Q: How does one small protein satisfy a surface that mixes arginines (R43, R44, R76, R147) with acids (D49, D77, E78, E149) and sets both near a greasy, aromatic patch (W20, Y24, W123, L125, V158)? The target is the ribosomal protein S18 acetylase RimI-like enzyme from Bacteria, and the binder is an 85-residue minibinder.
Target sequence: MRDAEPEDAAEVARVHVRAWQVGYRGLLPDEYLGGLRLEDRTRRYTFGDTRPDQPATIVAVLDGRILGFATTGPSRDEDVPGSGEVYAIYVSPQTWGRGIGGTLLIEARARLLARGFTEAVLWVLAGNERAQRCYRADGWHRDGHRREEDVGGVPTEVVRHRRRLD
Starting binder: MSKKKLKKMQKIIEEFTIADHAKEEMKKMELTEDDVRKAMEKAVKKGKADNVNNMGAVAARRHQGLSMFFDKDGEVTVIFWAEFA

Modelled complex:
Amino acid sequence: MRDAEPEDAAEVARVHVRAWQVGYRGLLPDEYLGGLRLEDRTRRYTFGDTRPDQPATIVAVLDGRILGFATTGPSRDEDVPGSGEVYAIYVSPQTWGRGIGGTLLIEARARLLARGFTEAVLWVLAGNERAQRCYRADGWHRDGHRREEDVGGVPTEVVRHRRRLD
Amino acid sequence: MSKKKLKKMQKIIEEFTIADHAKEEMKKMELTEDDVRKAMEKAVKKGKADNVNNMGAVAARRHQGLSMFFDKDGEVTVIFWAEFA
Repeated sequence: MRDAEPEDAAEVARVHVRAWQVGYRGLLPDEYLGGLRLEDRTRRYTFGDTRPDQPATIVAVLDGRILGFATTGPSRDEDVPGSGEVYAIYVSPQTWGRGIGGTLLIEARARLLARGFTEAVLWVLAGNERAQRCYRADGWHRDGHRREEDVGGVPTEVVRHRRRLD
Repeated sequence: MSKKKLKKMQKIIEEFTIADHAKEEMKKMELTEDDVRKAMEKAVKKGKADNVNNMGAVAARRHQGLSMFFDKDGEVTVIFWAEFA
């Protein structure tokens, strides 16, 4: 595990796009998933800003390749303003089942704790049972909060999970 | 929506500023100030605005995966893309 660097943007975007296309099949519209463009997602990842209020991205690297990433920072939710949040965590589908997601979660929690957060939240697609099982195995629990996200113009339900970090 | 909420929403839309370092990040992401203003308006109008007073020095707004954090002076200091985990 290491911090993401600006040069990692395209590899991180590739992991993101592929994880969405494979992992969200049946959860998001096929047309939306098929329309994801690597260059659009690459622009989202600027990495390198170390200010304490900024999002922070870590990458899992094996043999010089990025296999997964996680992005963390302060919670976006008003009811937990002192909490951290895991904004994103994705693993290359070709490497699923190798514990990379669990290792990223452990490191993401460690990074949030090091920034002074003693509790964290994350939001996950309501229908994504695989991811929710992984989060529960890592000690997260649903707290009953729900949101509607606008994903490319499509209303999409997400549910919140919480965990103590200390 | 309460009258207090409506007044707060209008004030956020009219008065927010963007920190220089956040503008630099916007440039790298190919986001214009107009893009951010439109996202702020939609987030505020859809009732996704946070109560800055309840959150102390940090508040967040989000629309279609674009997240924006404010400092206590009403300046956007963080802009990034994230949907969910």

A: It has to bury nonpolar groups in one place and match charges in another, without stranding a charge or crowding a neighbor. Every structure and every outcome discussed here is computed; none has been measured. Mutations are always in the binder, and each variant is built on the incumbent.

Q: Take E25K+A60V. On helix 2, E25 hydrogen-bonds to the target's T46 but lies near its D49, a like charge. A60, on strand 2, packs against the target's R76. Does E25K+A60V weaken binding?

A: No, it is predicted to strengthen it, so both mutations carry forward into a new incumbent. K25 now forms a salt bridge with the target's D49 and a hydrogen bond to Q54, while V60 stays against R76. Replacing a repulsion with an attraction probably helps, though the two mutations aren't separated.

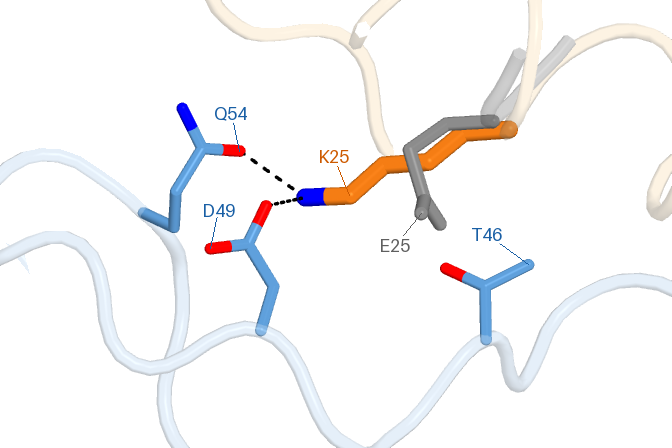
E25K, with the old side chain in gray, the new one in orange and target residues T46, D49 and Q54 in blue. The close-ups each come from a single predicted structure, whose polar contacts are dashed; the text counts only contacts that most of the models share.

Q: Next, K28N+M55F+F84L. K28 packs on the target's T46, and M55 lies against P52, D53, P74 and F117. F84, near the chain's end, sits among W20, Y24, W123, L125, V151 and V158, and its backbone hydrogen-bonds to Y90. Better binder, worse binder, or equivalent?

A: Worse binder, by prediction; the incumbent stays. L84 keeps the backbone bond to Y90 but loses W20, Y24 and V151, and F55 no longer reaches P52 or F117. The smaller, non-aromatic side chain at 84 may be part of the cause, but three mutations share the result.

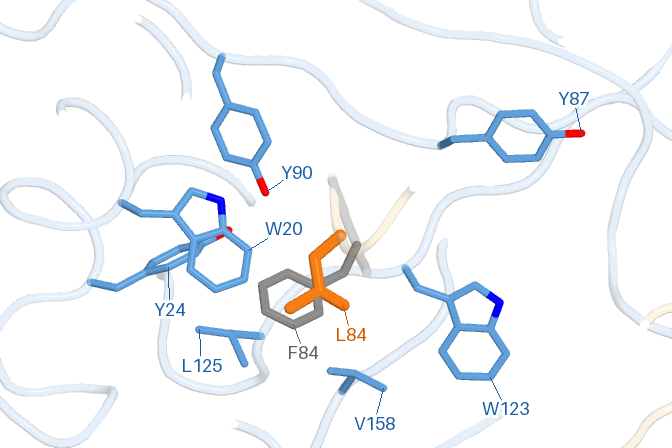
F84L beside target residues W20, Y24, Y87, Y90, W123, L125 and V158.

Q: Now E30L+F84V+A85S. E30 makes a salt bridge with the target's R43. A85 packs on L122 and pairs backbone to backbone with W123. I'd be much obliged if you could tell me whether this improves affinity for the target.

A: No, affinity is predicted to drop, and the incumbent stands. L30 still touches R43 but has no charge to offer it. V84 keeps L125 and V158 while losing the packing on W20 and W123. S85 gains hydrogen bonds, including one to Y135, which evidently don't make up for the rest. Lost charge pairing and lost nonpolar contact are both plausible reasons.

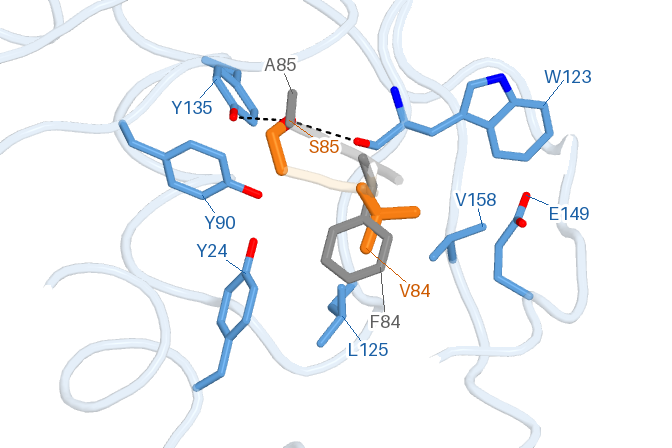
F84V and A85S near target residues Y24, Y90, W123, L125, Y135, E149 and V158.

Q: Does M29I+E30L weaken binding? M29, on helix 2, packs on the target's R44, and E30 is again the partner of R43.

A: Yes, and by a large predicted margin, so neither mutation is kept. I29 only grazes R43, R44 and T46, L30 gives up the salt bridge, and nearby K25 loses its contacts with D49 and Q54. The weakened charge pairing is a likely contributor, but the two mutations can't be told apart.

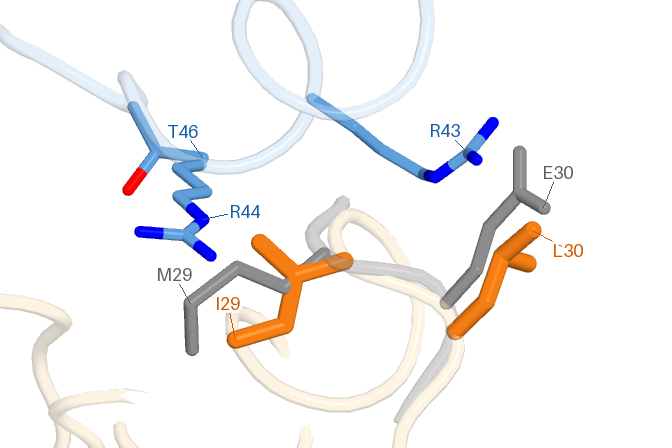
M29I and E30L facing target residues R43, R44 and T46.

Q: Evaluate S67Y+F84R: better binder, worse binder, or equivalent? S67, on strand 3, hydrogen-bonds to the target's R76, and F84 fills the aromatic patch.

A: Much the worse binder, by prediction; the incumbent stays. Y67 keeps its hydrogen bond to R76 and packs there too. R84 gains a salt bridge with E149 but loses W20, Y24, W123, V151 and V158. A charged side chain probably suits this nonpolar patch poorly, though S67Y could also matter.

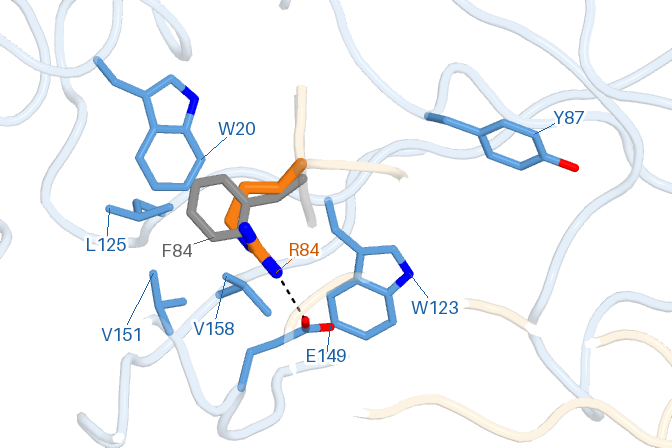
F84R near target residues W20, Y87, W123, L125, E149, V151 and V158.

Q: And F69M+F80L+E83K? F69 packs on the target's R76, F80 on P55 and Y87. E83 packs on W20 and makes a salt bridge with R44. I'd be obliged to know whether affinity improves.

A: No, it is predicted to drop sharply, and the incumbent stands. M69 and L80 keep those partners. K83 loses both of its own and hydrogen-bonds to the backbone of D150 instead. Lysine cannot form a salt bridge with an arginine, which is a likely part of the loss.

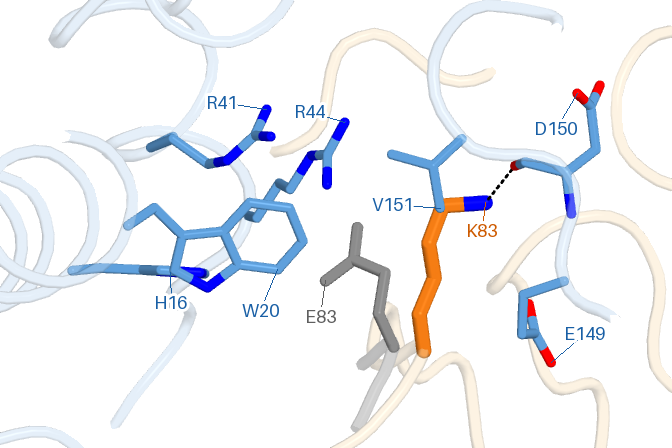
E83K among target residues H16, W20, R41, R44, E149, D150 and V151.

Q: Does M29Q+V52S+V78Y weaken binding? M29 packs on the target's R44, V52 sits loosely near S75, R76, D77 and E78, and V78 packs on D53, Q54 and P55.

A: Yes, greatly, according to the prediction, so nothing carries forward. Q29 rests on T46 instead of R44, S52 touches E78, and Y78 hydrogen-bonds to the backbone of D53 while staying on Q54 and P55. These contacts don't explain so large a drop.

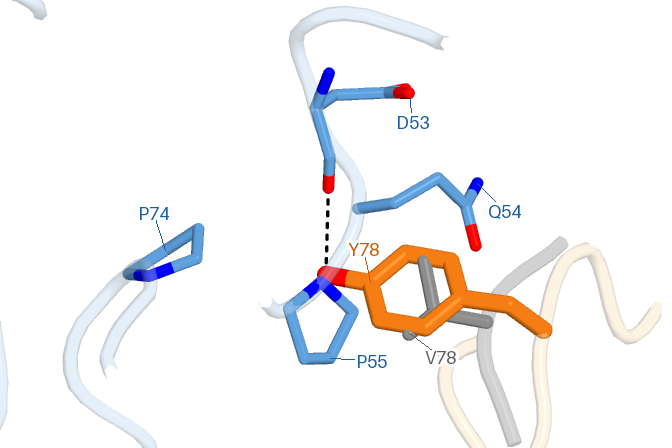
V78Y alongside target residues D53, Q54, P55 and P74.

Q: Evaluate F80E+F84V. F80 packs on the target's P55 and Y87, and F84 holds the aromatic patch.

A: A far worse binder, as modelled; the incumbent remains. E80 stays against P55 and Y87, while V84 keeps only L125 and V158 from the patch. K25 also loses its salt bridge with D49. Placing a charge against nonpolar neighbors at 80 is a probable cost, on top of the smaller side chain at 84.

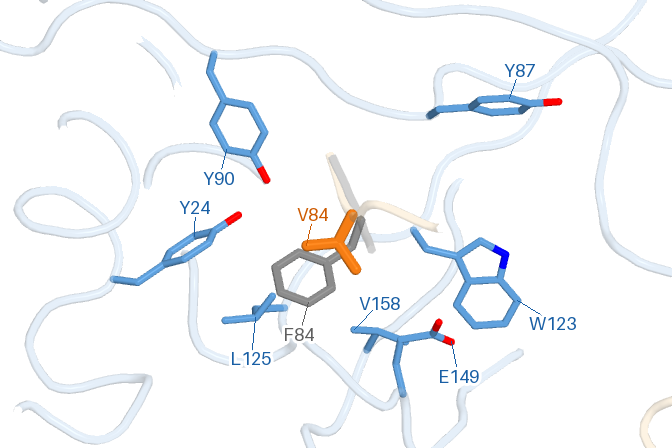
F84V near target residues Y24, Y87, Y90, W123, L125, E149 and V158.

Q: V60A+S67D returns position 60 to its starting residue. V60 packs on the target's R76, and S67 hydrogen-bonds to it. Would this improve affinity?

A: No, affinity is predicted to drop, and V60 and S67 stay. A60 has no steady contact with the target, while D67 makes a salt bridge with R76. That new attraction isn't enough, perhaps because nonpolar cover at 60 is lost.

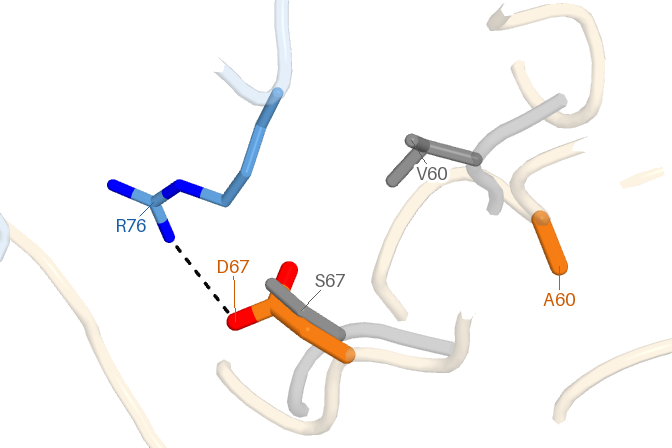
S67D and V60A around target residue R76.

Q: Does A82E+A85W weaken binding? A82's backbone hydrogen-bonds to the target's R76 and its side chain packs on Y87; A85 packs on L122 and pairs with W123.

A: Yes, by a wide predicted margin, and the incumbent is unchanged. E82 keeps Y87 but loses the bond to R76. W85 loses both L122 and the pairing with W123, and packs on V124. Tryptophan is probably too bulky here, though A82E may contribute.

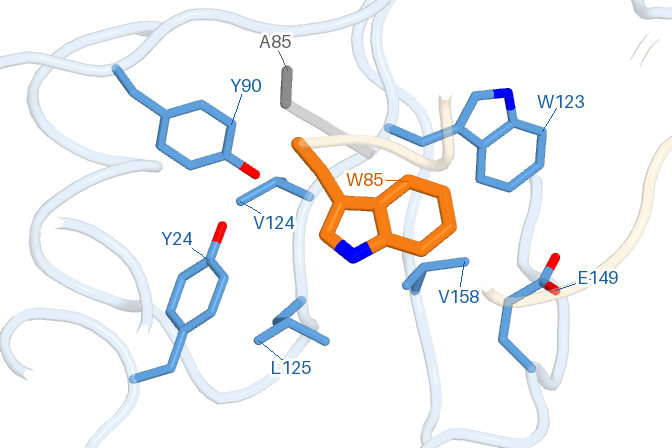
A85W near target residues Y24, Y90, W123, V124, L125, E149 and V158.

Q: Evaluate E30A+T77N+A85Q. E30 pairs with the target's R43, T77's backbone bonds to Q54, and A85 is as before.

A: Worse binder, by prediction; none of the three is kept. A30 hardly meets R43, and N77 keeps its backbone bond. Q85 still pairs with W123 and adds hydrogen bonds to the backbone of V86 and I89. Those additions don't rescue the variant, and the lost charge pair at 30 is one likely reason.

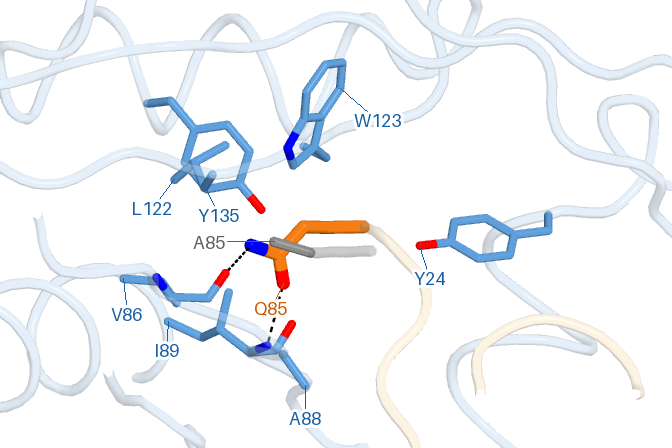
A85Q among target residues Y24, V86, A88, I89, L122, W123 and Y135.

Q: What of Q64H+A85E? Q64 packs on and hydrogen-bonds to the target's D150. I'd be glad to know whether affinity improves.

A: No, it is predicted to fall a long way, so the incumbent holds. H64 loses D150, and E85 swaps L122 for A88 while keeping its pairing with W123. A charge next to nonpolar residues is a plausible penalty at 85, but Q64H is not ruled out.

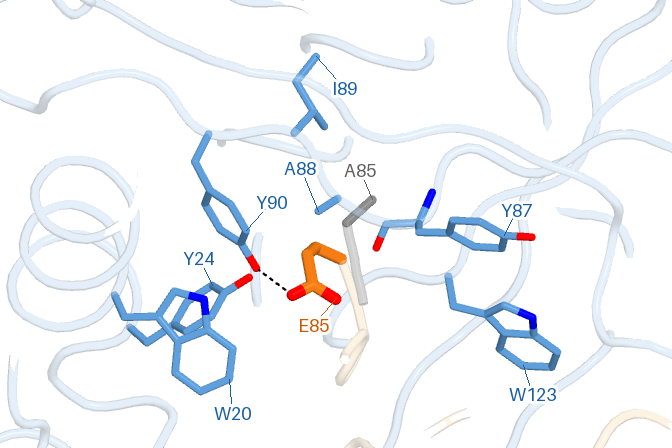
A85E near target residues W20, Y24, Y87, A88, I89, Y90 and W123.

Q: Does V52I+V76L weaken binding? V52 only brushes the target, and V76 has no steady contact with it.

A: No, binding looks about the same in the prediction, and the incumbent is retained without these mutations. I52 now packs on the target's R76, and L76 still touches nothing there. Both swaps trade one nonpolar side chain for another, which fits a small effect.

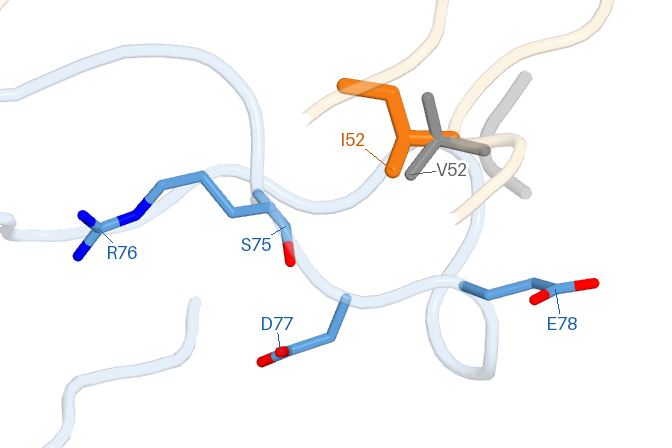
V52I beside target residues S75, R76, D77 and E78.

Q: Evaluate R62Q+F80I. R62 packs on the target's R76 and makes a salt bridge with D77, though R76 and R147 are like charges nearby. F80 packs on P55 and Y87.

A: Worse binder, by prediction, so R62 and F80 remain. Q62 has only a faint contact with E149, and I80 keeps Y87 but exchanges P55 for R76. Losing the salt bridge at 62 probably hurts, with F80I a possible partner in the loss.

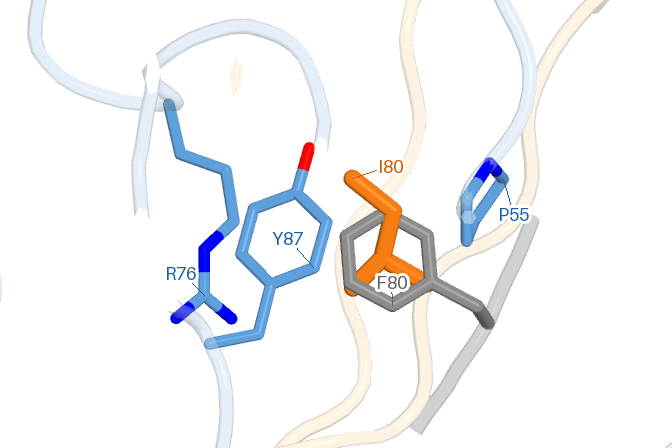
F80I against target residues P55, R76 and Y87.

Q: Now D50Q+R61F+V76L. D50, on strand 1, makes a salt bridge with the target's R147 but lies close to D77 and E78, both like charges. R61 and V76 have no steady target contact. Would affinity improve?

A: Yes, by a large predicted margin. All three mutations join E25K and A60V in the new incumbent. Q50 only lightly touches R76 and E78, F61 and L76 still touch nothing on the target, and K48 gains a salt bridge with E149. Relief of repulsion at 50 is a reasonable inference, but the contacts don't show what R61F or V76L adds.

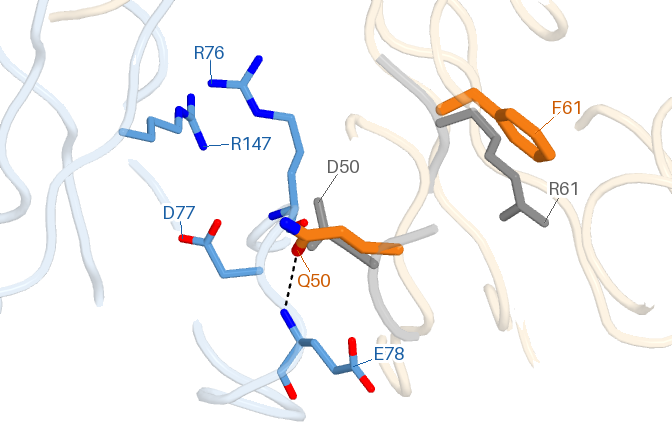
D50Q and R61F near target residues R76, D77, E78 and R147.

Q: Does E30D+Q50V+N51R weaken binding? E30 pairs with the target's R43, Q50 lies lightly by R76 and E78, and N51 packs on E78.

A: No, binding is predicted to be about the same, so the incumbent keeps E30, Q50 and N51. D30 barely reaches R43, V50 sits much as Q50 did, and R51 gains a salt bridge with E78. That gain may offset the weaker contact at 30.

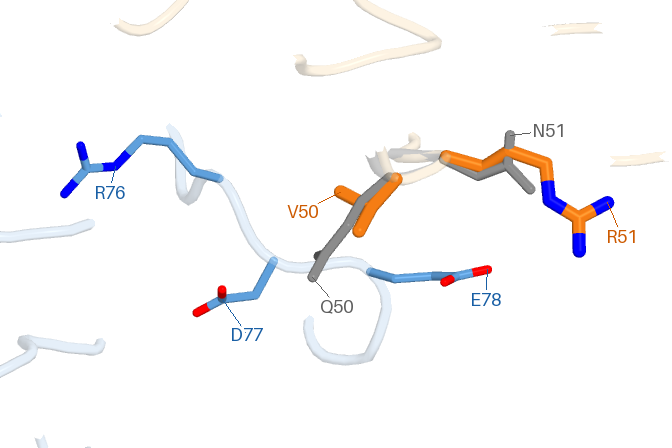
Q50V and N51R beside target residues R76, D77 and E78.

Q: Evaluate V60I+S67P+F80K. V60 packs on the target's R76, S67 hydrogen-bonds to it, and F80 packs on P55 and Y87.

A: Far worse binder, by prediction, and the incumbent stands. The model doesn't settle on a reliable placement for this variant, so there are no new contacts to interpret. Lysine in F80's nonpolar setting is a plausible problem, but the other two mutations could be as well.

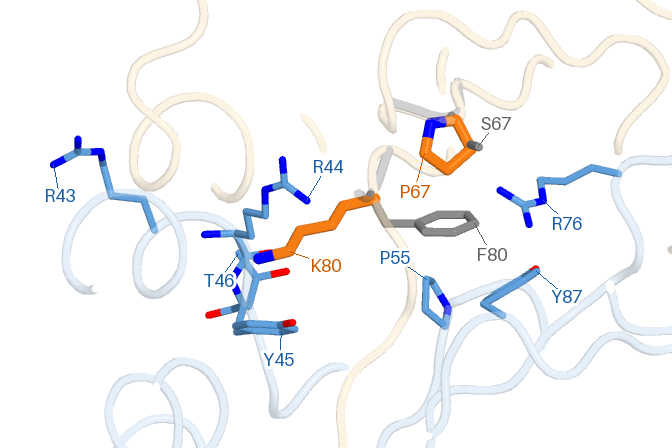
F80K, laid onto the earlier design's pose, with target residues R43, R44, Y45, T46, P55, R76 and Y87.

Q: Which design finishes as the best, then?

A: The one carrying E25K, A60V, D50Q, R61F and V76L, predicted to bind far better than the start.
Final binder: MSKKKLKKMQKIIEEFTIADHAKEKMKKMELTEDDVRKAMEKAVKKGKAQNVNNMGAVAVFRHQGLSMFFDKDGELTVIFWAEFA

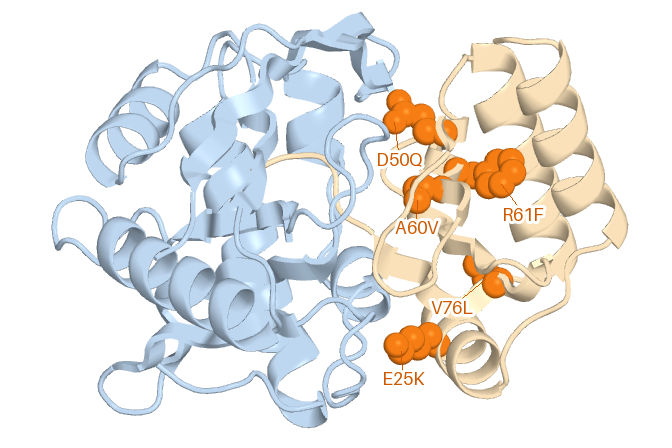
The whole complex, with the target in pale blue, the binder in pale orange and the side chains that differ from the start as orange spheres.

Q: What does this target want from a binder?

A: The predictions favor a large aromatic at 84, set among W20, Y24, W123, L125, V151 and V158; leucine, valine and arginine there all appear in weaker variants. They favor phenylalanine at 80 against P55 and Y87, where leucine, isoleucine, glutamate and lysine all coincide with losses. Alanine looks best at 85, since serine, glutamine, glutamate and tryptophan each come with a drop.

Around that core, charges should oppose the target's: lysine at 25 for D49, acids at 30 and 83 for R43 and R44, and arginine at 62, which bridges E149 in the final model. Position 50 seems to prefer no negative charge near D77 and E78, and glutamine or valine serves there. Serine at 67 suits R76 better than the tyrosine, aspartate or proline variants did. What to avoid is a charge in the greasy patch, bulk at 85, and like charges face to face. Most of these mutations were tried in company, so each lesson is a leaning, not a proof.